# Fitting a nanobody to a MarR family regulator

The target surface in this tutorial is made of several helices and a short loop, where small and nonpolar residues lie among positively charged side chains. It belongs to a DNA-binding MarR family transcriptional regulator from the Terrabacteria group, and the binder covering it is a nanobody.

Target sequence: MAADSEVPAAGADAPAALDPVIHAPARLRIMASLAGLADGDTIKFPRLQKVLGMTGGNLITHIRKLEGAGYVRSEKAGRTTTLSLTDSGRAAFHAYRQSLRDLLGSD

Starting nanobody: QLQLVESGGGLVQAGGSMRLSCAASGTSFFDSIGWHRQAPGKQRELVAKINIFETIYDDSVKGRFTISRDNTKNTVYLQMNSLKVEDTAVYYCAAVSFGPSPKAYWGQGTQVTVSS

Predicted complex (target, then binder):
């Protein structure tokens, strides 16, 4: 951790770290929408776009970042793409929410 | 543990309205909570759900159905207007729990029958 400049030096009073892939307005909303799907369910890209009110290009850009982190899976379904969280993505979102609760709940 | 109890179903004429309720107990922390339905001989399908930031409707009910949540009562409602015969189904309250290994929880279902 001392060789990694992303997070301040840790100590007994260090704040909980927030996953920088998830801690962005667009990606947080994407993760929350996908986390709300029942296990085995997916959502089509155009529907997610409409739900979030994002341009297609903006949504694609953020989906690619989430896929690169291993959090989101996309699959072709005919002429459209379906989206879901991976097991890793579900675990990461849970940890993100716990970290955020720890940062905010003390006040 | 999380328990979901539906109420409000019954028989209604086409064009009519009905409100379903789902009381949740055990926790108020959900990744989503909402309604699915299953007509005879068909697969269970999403009707409407609320996640942390967004409300999602199936296209077949958008504009006619409204989902809402009363956090003080830990209760979710489905207001169904302009009902059609094809809305006839068992309606299930469903939630995805918050956690590292989230589970889908289902109520026992309530019958909605729309007569012409």
């Amino acid at each position: 951790m001392a060789a990694d400049s992303e997070v301040p030096a840790a100590g007994a009073d260090a704040p909980a770290a927030l996953d920088p892939v998830i801690h962005a307005p667009a990606r947080l909303r994407i993760m929350a929408s996908l986390a709300g799907l029942a296990d085995g369910d997916t959502i089509k890209f155009p529907r997610l776009q409409k739900v979030l009110g994002m341009t297609g290009g903006n949504l694609i850009t953020h989906i690619r970042k989430l896929e690169g982190a291993g959090y989101v899976r996309s699959e072709k379904a005919g002429r459209t793409t379906t989206l879901s969280l991976t097991d890793s993505g579900r675990a990461a979102f849970h940890a993100y929410r716990q970290s955020l609760r720890d940062l905010l709940g003390s006040d | 543990q999380l328990q979901l109890v539906e109420s409000g179903g019954g028989l209604v004429q086409a064009g009519g309205s009905m409100r379903l309720s789902c009381a949740a107990s055990g926790t108020s922390f959900f990744d989503s909570i909402g309604w699915h339905r299953q007509a005879p001989g068909k697969q269970r399908e999403l009707v409407a759900k609320i996640n942390i930031f967004e409300t999602i409707y199936d296209d077949s009910v958008k504009g006619r159905f409204t989902i809402s949540r009363d956090n003080t009562k830990n209760t979710v409602y489905l207001q169904m207007n302009s009902l059609k015969v094809e809305d006839t189904a068992v309606y299930y309250c469903a939630a995805v729990s918050f956690g590292p290994s989230p589970k889908a929880y289902w109520g026992q279902g309530t019958q909605v029958t729309v007569s012409s």

All structures and outcomes here are computed, and no effect on binding has been measured. Residues are numbered sequentially along each chain, without an antibody numbering scheme. Each round mutates the running best nanobody in its recognition loops, CDR1 to CDR3. Residues belong to the binder unless marked as the target's.

## Round 1: p.Ala104Ser

Problem: What does p.Ala104Ser do by adding a hydroxyl to CDR3?

Solution: The modelled interface improves, and the mutation is carried forward. Like alanine, serine rests against target Ala38, but it also hydrogen-bonds to the backbone of target Asp39. Gaining that bond with little extra bulk probably explains the benefit.

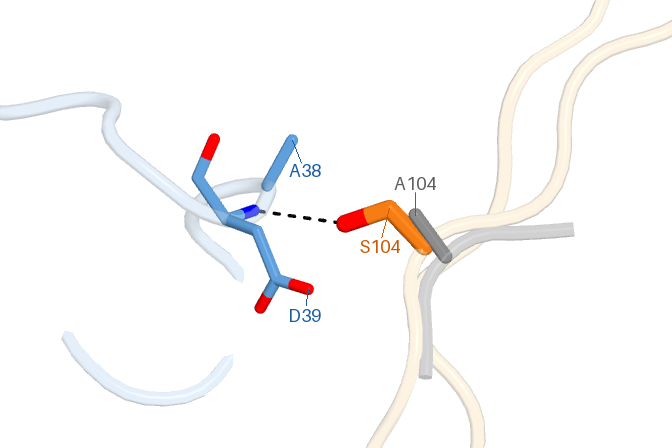
Close-up of p.Ala104Ser, with the old side chain gray, the new one orange, and target Ala38 and Asp39 blue. Each close-up shows one of several predicted models, with close polar atoms joined by dashes; a bond that most other predictions lack is treated as absent in the text.

## Round 2: p.Glu54Thr + p.Val96Leu

Problem: How does the design respond to p.Glu54Thr + p.Val96Leu, spanning CDR2 and CDR3?

Solution: The modelled interface deteriorates sharply, so neither is kept. Before mutation, Glu54 forms a salt bridge with target Arg29 and touches target Val51 and Leu52, while Val96 meets target Ala38. The variant cannot be placed reliably, and either the lost charge or the added bulk could be responsible.

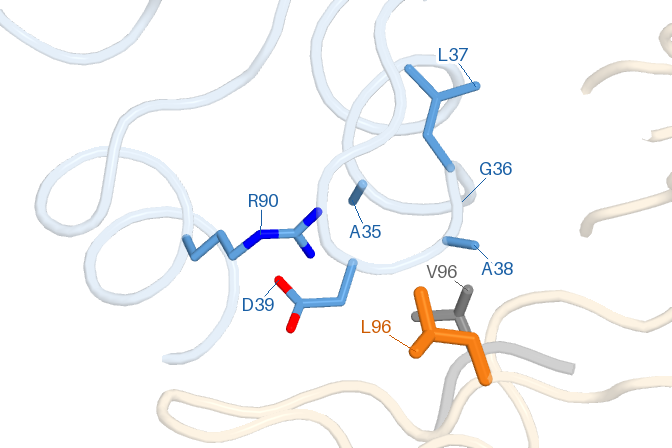
The p.Val96Leu site with target Ala35 to Asp39 and Arg90.

## Round 3: p.Pro100Tyr

Problem: What follows when p.Pro100Tyr puts an aromatic ring in CDR3?

Solution: The modelled interface deteriorates, and proline stays. Tyrosine lies against target Ala91, whereas proline lies against target His94. Although Phe29 gains contact with target Arg101, proline's fit or stiffness seems to matter more.

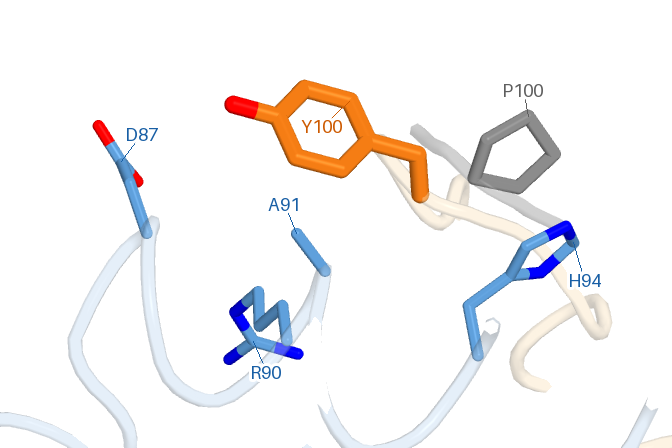
View of p.Pro100Tyr with target Ala91 and His94.

## Round 4: p.Asp58Pro

Problem: How does CDR2 take the backbone restraint of p.Asp58Pro?

Solution: The modelled interface deteriorates greatly, and the mutation is dropped. Asp58 only grazes target Arg47, which hardly explains why the variant has no dependable placement. Proline, lacking a backbone hydrogen-bond donor, may disturb the nanobody's own structure.

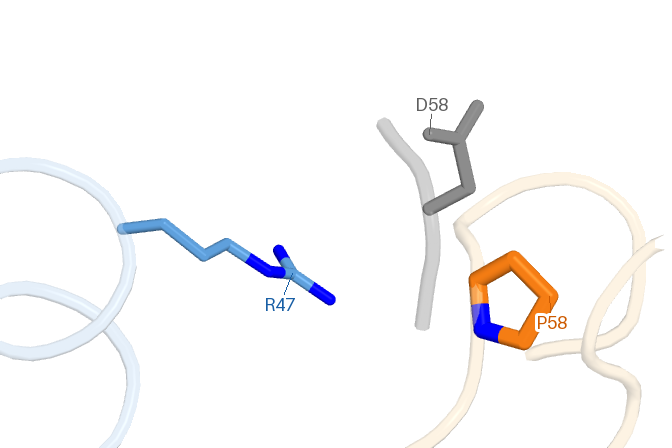
The p.Asp58Pro site beside target Arg47.

## Round 5: p.Pro102Ile

Problem: What happens when p.Pro102Ile trades a CDR3 proline for a branched side chain?

Solution: The modelled interface improves, and Ile102 joins the running best. It keeps proline's contact with target Arg90 and also reaches target Asp39. This wider coverage apparently outweighs the loss of contact between Ile52 and target Arg97.

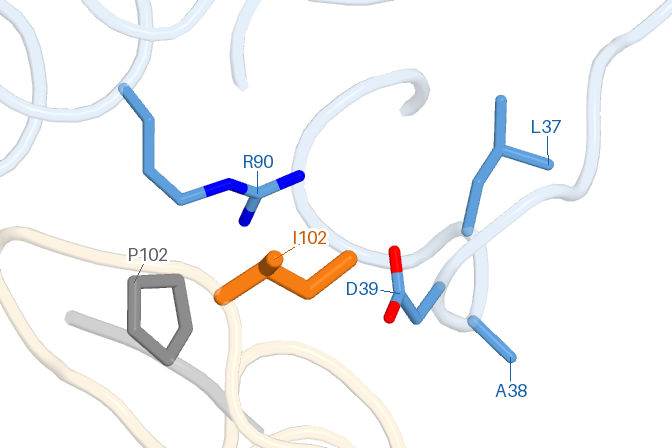
Close-up of p.Pro102Ile with target Asp39 and Arg90.

## Round 6: p.Ser32Ala

Problem: What comes of removing a CDR1 hydroxyl with p.Ser32Ala?

Solution: The modelled interface deteriorates, so serine remains. Alanine still touches target Gly36 but cannot make serine's hydrogen bond to that backbone, the likely cost. Elsewhere, Ile52 regains target Arg97, and Glu54 loses a hydrogen bond to target Ser33.

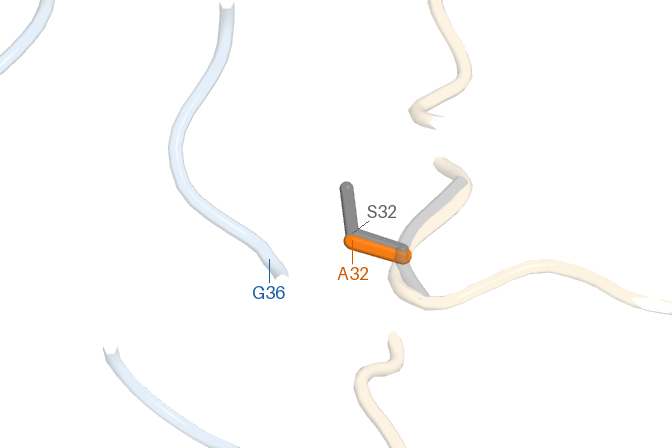
View of p.Ser32Ala with target Gly36.

## Round 7: p.Ser101Gly

Problem: How does the design fare when p.Ser101Gly removes a CDR3 side chain?

Solution: The modelled interface deteriorates severely, and serine is retained. Ser101 scarcely meets target Arg90, so contacts do not explain the variant's uncertain placement. Glycine may alter the shapes the loop prefers.

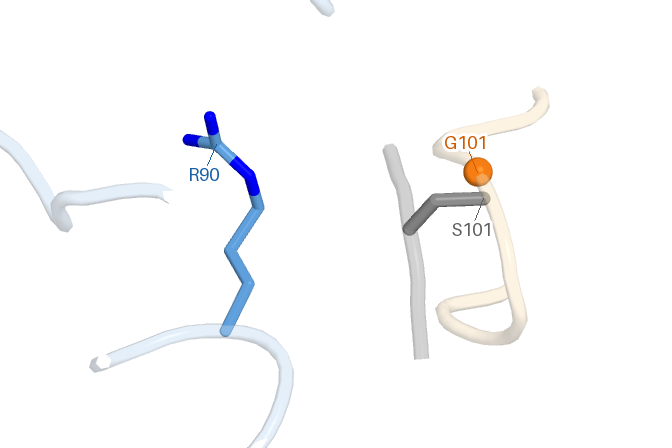
The p.Ser101Gly site near target Arg90.

## Round 8: p.Glu54Tyr

Problem: What does exchanging an acid for an aromatic ring, p.Glu54Tyr, do in CDR2?

Solution: The modelled interface deteriorates steeply, and tyrosine is discarded. In the running best, Glu54 hydrogen-bonds to target Ser33 and touches target Val51. No trustworthy arrangement emerges with tyrosine, perhaps because a neutral ring suits this basic neighbourhood less well.

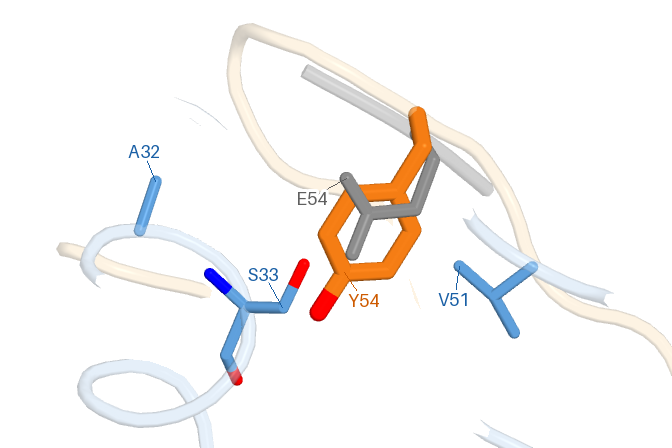
Close-up of p.Glu54Tyr with target Ala32, Ser33 and Val51.

## Round 9: p.Ile52Tyr

Problem: What if tyrosine enters CDR2 through p.Ile52Tyr?

Solution: The modelled interface deteriorates greatly, leaving isoleucine in place. Ile52 nestles against the nonpolar target residues Ala32 and Phe93. Tyrosine may be too large or polar for that spot, though the variant's model is too uncertain to show it.

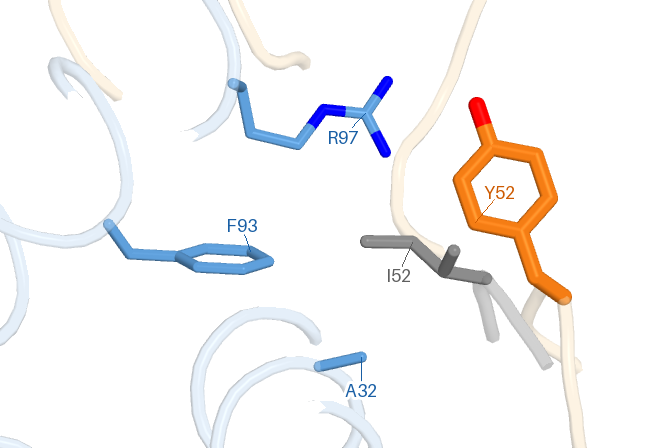
View of p.Ile52Tyr with target Ala32, Phe93 and Arg97.

## Round 10: p.Val96Ile

Problem: What is the effect of p.Val96Ile, which adds one carbon to CDR3?

Solution: The modelled interface deteriorates sharply, so valine stays. Val96 sits against Ala38 in the target's loop, while the isoleucine variant finds no convincing placement. Limited room is a plausible reason, consistent with the leucine in round 2.

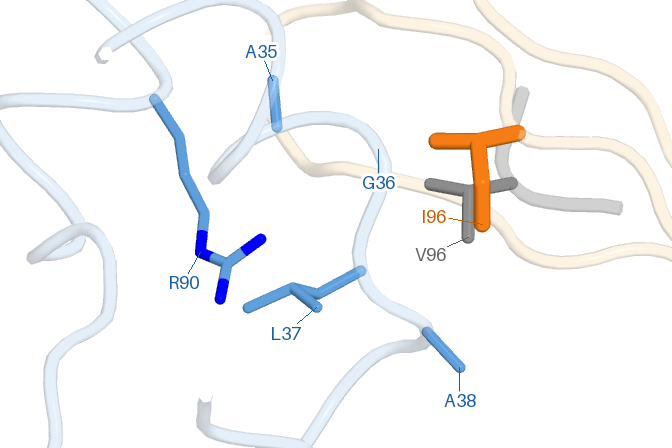
The p.Val96Ile site with target Ala35 to Ala38 and Arg90.

## Round 11: p.Gly99Ser + p.Ser101Gly

Problem: What happens when p.Gly99Ser + p.Ser101Gly swaps two CDR3 residues?

Solution: The modelled interface deteriorates, and the pair is set aside. Both original residues merely brush the target. Now the binder shifts: Ser99 hydrogen-bonds to target Arg97, Gly101 grazes target His94, His36 bonds to target Asp41, and Lys49 meets target Leu37. However, Asp31 loses target Ala35 and its salt bridges to target Arg90 and Arg97, which may outweigh those gains.

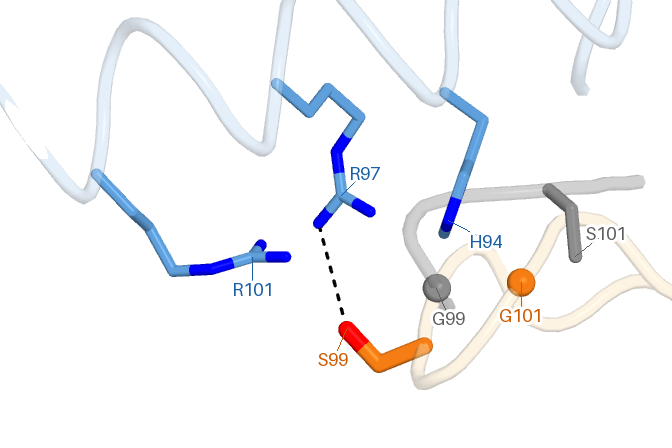
View of p.Gly99Ser + p.Ser101Gly with target His94, Arg97 and Arg101, the old binder overlaid on the new pose.

## Round 12: p.Glu54Val

Problem: How does a small nonpolar residue, introduced by p.Glu54Val, serve CDR2?

Solution: The modelled interface deteriorates severely, and glutamate is kept. Valine's side chain cannot reproduce the hydrogen bond to target Ser33, and the complex is left uncertain. With valine and tyrosine both faring badly, glutamate's charge and reach probably matter more than bulk.

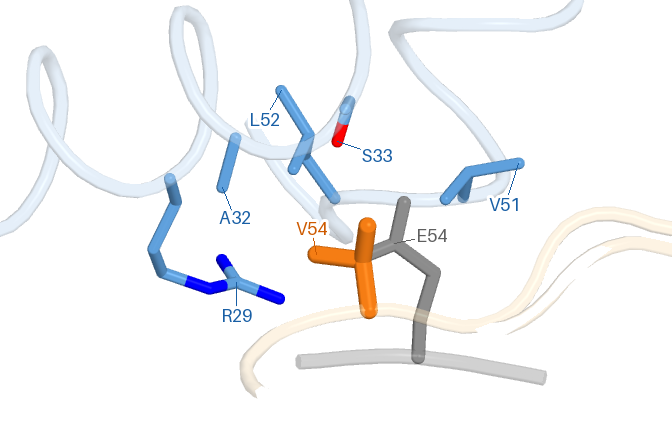
Close-up of p.Glu54Val with target Arg29, Ser33 and Val51.

## Round 13: p.Ser32Ala + p.Gly99Ser

Problem: What results from altering CDR1 and CDR3 with p.Ser32Ala + p.Gly99Ser?

Solution: The modelled interface deteriorates, and neither is adopted. Ala32 again gives up the bond to target Gly36, while Ser99, like glycine, skims target Arg90 and His94. Ile52 loses target Phe93, and Glu54 trades its bond to target Ser33 for contact with target Leu52. Round 6 suggests that alanine could account for the decline.

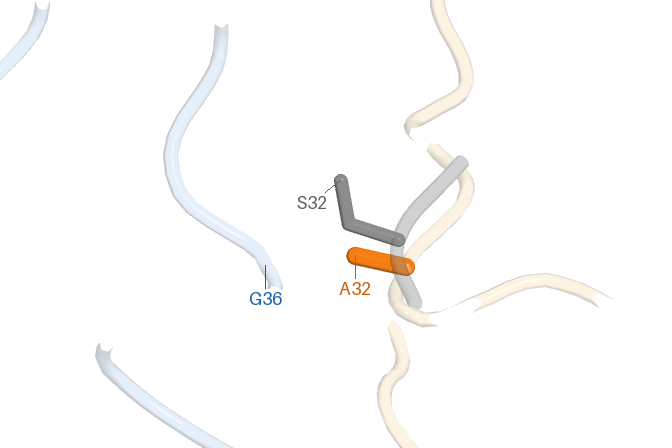
The p.Ser32Ala site beside target Gly36.

## Round 14: p.Ser32Ala + p.Asn51Asp

Problem: What does p.Ser32Ala + p.Asn51Asp do by pairing that alanine with a new CDR2 charge?

Solution: The modelled interface deteriorates greatly, and both are dropped. Beforehand, Ser32 bonds to target Gly36, and Asn51 lightly touches target Ser33 and Gly36; afterwards, no placement is reliable. The decline exceeds that of alanine alone, so aspartate probably adds a cost, perhaps by burying an unpaired charge.

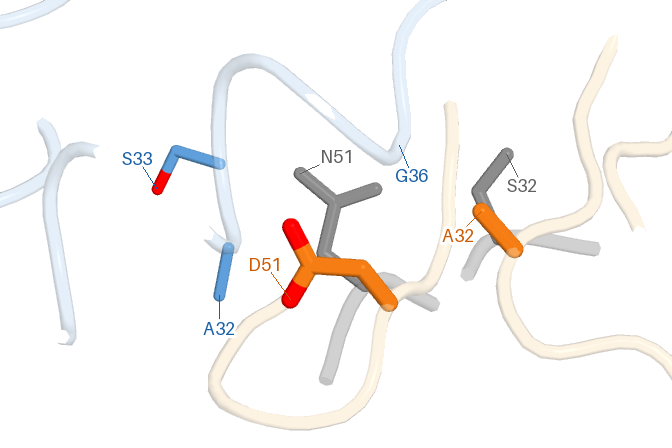
View of p.Ser32Ala + p.Asn51Asp with target Ala32, Ser33 and Gly36.

## Round 15: p.Asp31Phe

Problem: How does CDR1 respond when p.Asp31Phe replaces a charge with a hydrophobic ring?

Solution: The modelled interface deteriorates steeply, so aspartate remains. Asp31 rests on target Ala35 and forms salt bridges with target Arg90 and Arg97. Phenylalanine cannot form those bridges, which likely explains why the variant has no clear placement.

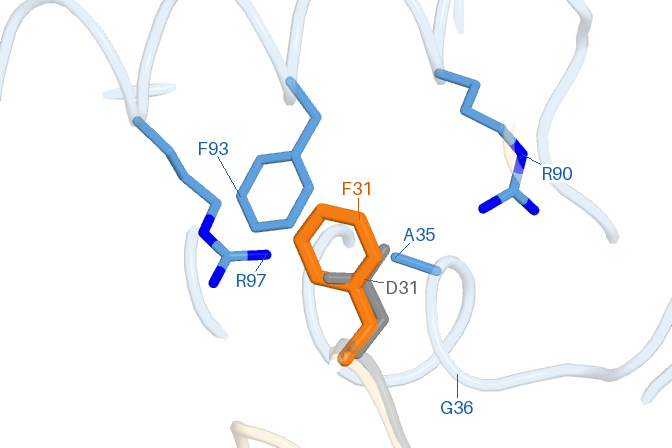
Close-up of p.Asp31Phe with target Ala35, Arg90 and Arg97, the variant overlaid on the earlier pose.

## Round 16: p.Ile52Leu + p.Phe98Gly

Problem: What follows when p.Ile52Leu + p.Phe98Gly reshapes a CDR2 side chain and removes a CDR3 ring?

Solution: The modelled interface improves, and both enter the running best. Binder Leu52 keeps target Ala32 but lets go of target Phe93. Where Phe98 leans on target His94 and Arg97, Gly98 instead hydrogen-bonds to that histidine through its own backbone, and Phe29 picks up the arginine. Removing the ring may let the loop approach more closely, but neither mutation can be credited alone.

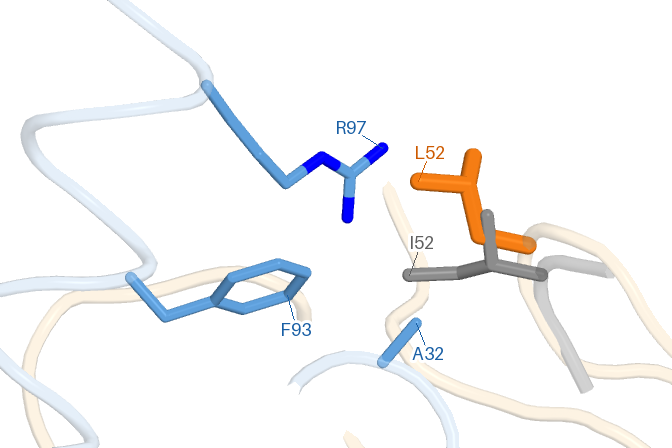
The p.Ile52Leu site with target Ala32, Phe93 and Arg97.

## Round 17: p.Gly99Ser

Problem: What does p.Gly99Ser do by itself in CDR3?

Solution: The modelled interface is essentially unchanged, and the running best keeps glycine. Either residue only brushes target Arg90 and His94, so the hydroxyl seems to add little.

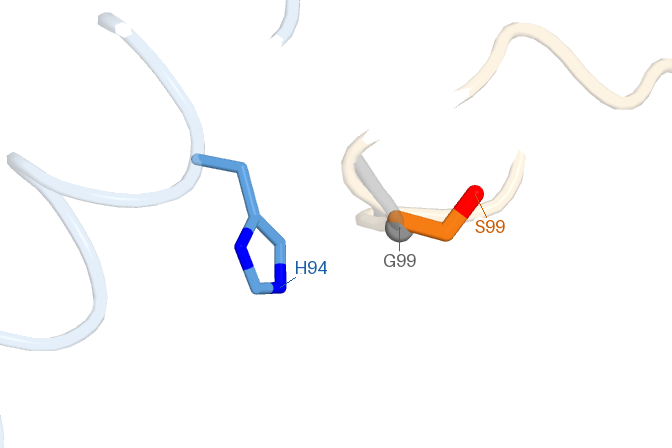
View of p.Gly99Ser with target His94.

## Round 18: p.Ser104Ala

Problem: What happens when p.Ser104Ala restores the starting alanine in CDR3?

Solution: The modelled interface deteriorates, and serine stays. Its hydrogen bond to the backbone of target Asp39 disappears, and alanine makes no consistent contact. This supports the reading of round 1 that the hydroxyl supplies the benefit.

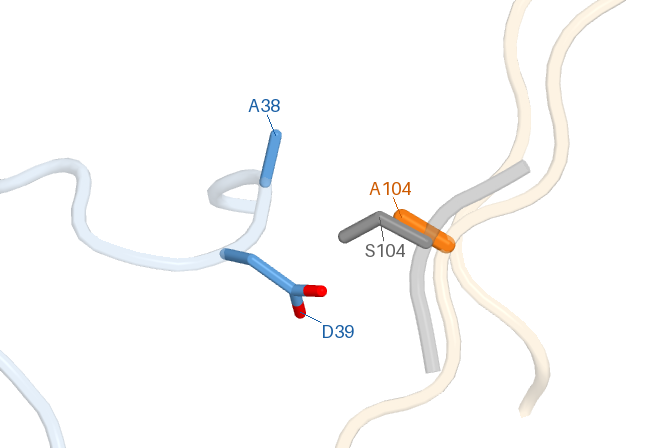
Close-up of p.Ser104Ala with target Ala38 and Asp39.

## Round 19: p.Gly98Phe + p.Ile102Pro

Problem: How does the design fare when p.Gly98Phe + p.Ile102Pro restores two starting CDR3 residues?

Solution: The modelled interface deteriorates, so neither is kept. Phe98 contacts target His94, Arg97 and Gln98 in place of the backbone hydrogen bond, and Pro102 keeps target Arg90 but loses target Asp39. Phe29 leaves target Arg97, and salt bridges vanish from Asp31 to target Arg90 and from Asp59 to target Arg47. These scattered losses may explain the result, which cannot be assigned to either mutation.

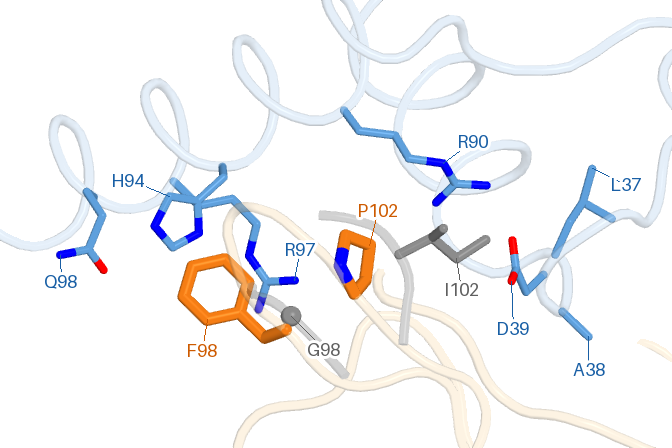
View of p.Gly98Phe + p.Ile102Pro with target Asp39, Arg90, His94, Arg97 and Gln98.

## The resulting design

The best design overall comes from round 16 and carries p.Ile52Leu + p.Phe98Gly + p.Pro102Ile + p.Ala104Ser. Its modelled interface improves greatly on the start, although the prediction is only moderately confident.

Final nanobody: QLQLVESGGGLVQAGGSMRLSCAASGTSFFDSIGWHRQAPGKQRELVAKINLFETIYDDSVKGRFTISRDNTKNTVYLQMNSLKVEDTAVYYCAAVSGGPSIKSYWGQGTQVTVSS

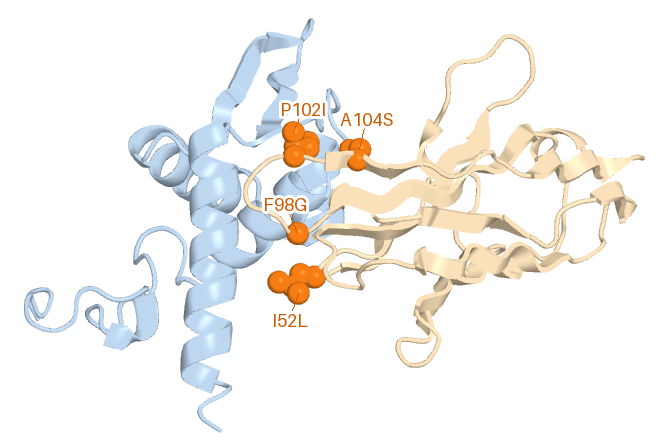
The whole final complex, with the target pale blue, the binder pale orange, and side chains that differ from the start as orange spheres.

## What this target wants from a binder

The predictions favor acidic side chains facing the target's positive charges. Asp31 pairs with target Arg90 and Arg97, and Glu54 with target Arg29, although glutamate's partners vary between models. Framework Asp59, never mutated here, pairs with target Arg47 and Lys50.

Along the target's loop, they favor small hydrogen-bonding residues: Ser32 for the backbone of target Gly36, and Ser104 for that of target Asp39. Aliphatic residues supply the packing, with Val96 on target Ala38, Ile102 across target Asp39 and Arg90, and Leu52 on target Ala32. That leucine is favored together with Gly98, whose backbone bonds to target His94. The rings of Phe29 and Phe53 also cover the target's helices, though no round tests them.

The predictions argue against removing the acids at binder positions 31 and 54, stripping the hydroxyls at 32 and 104, or enlarging the side chains at 52, 96 and 100. They also discourage proline at 58, glycine at 101 and probably aspartate at 51, even though the original residues there hardly touch the target.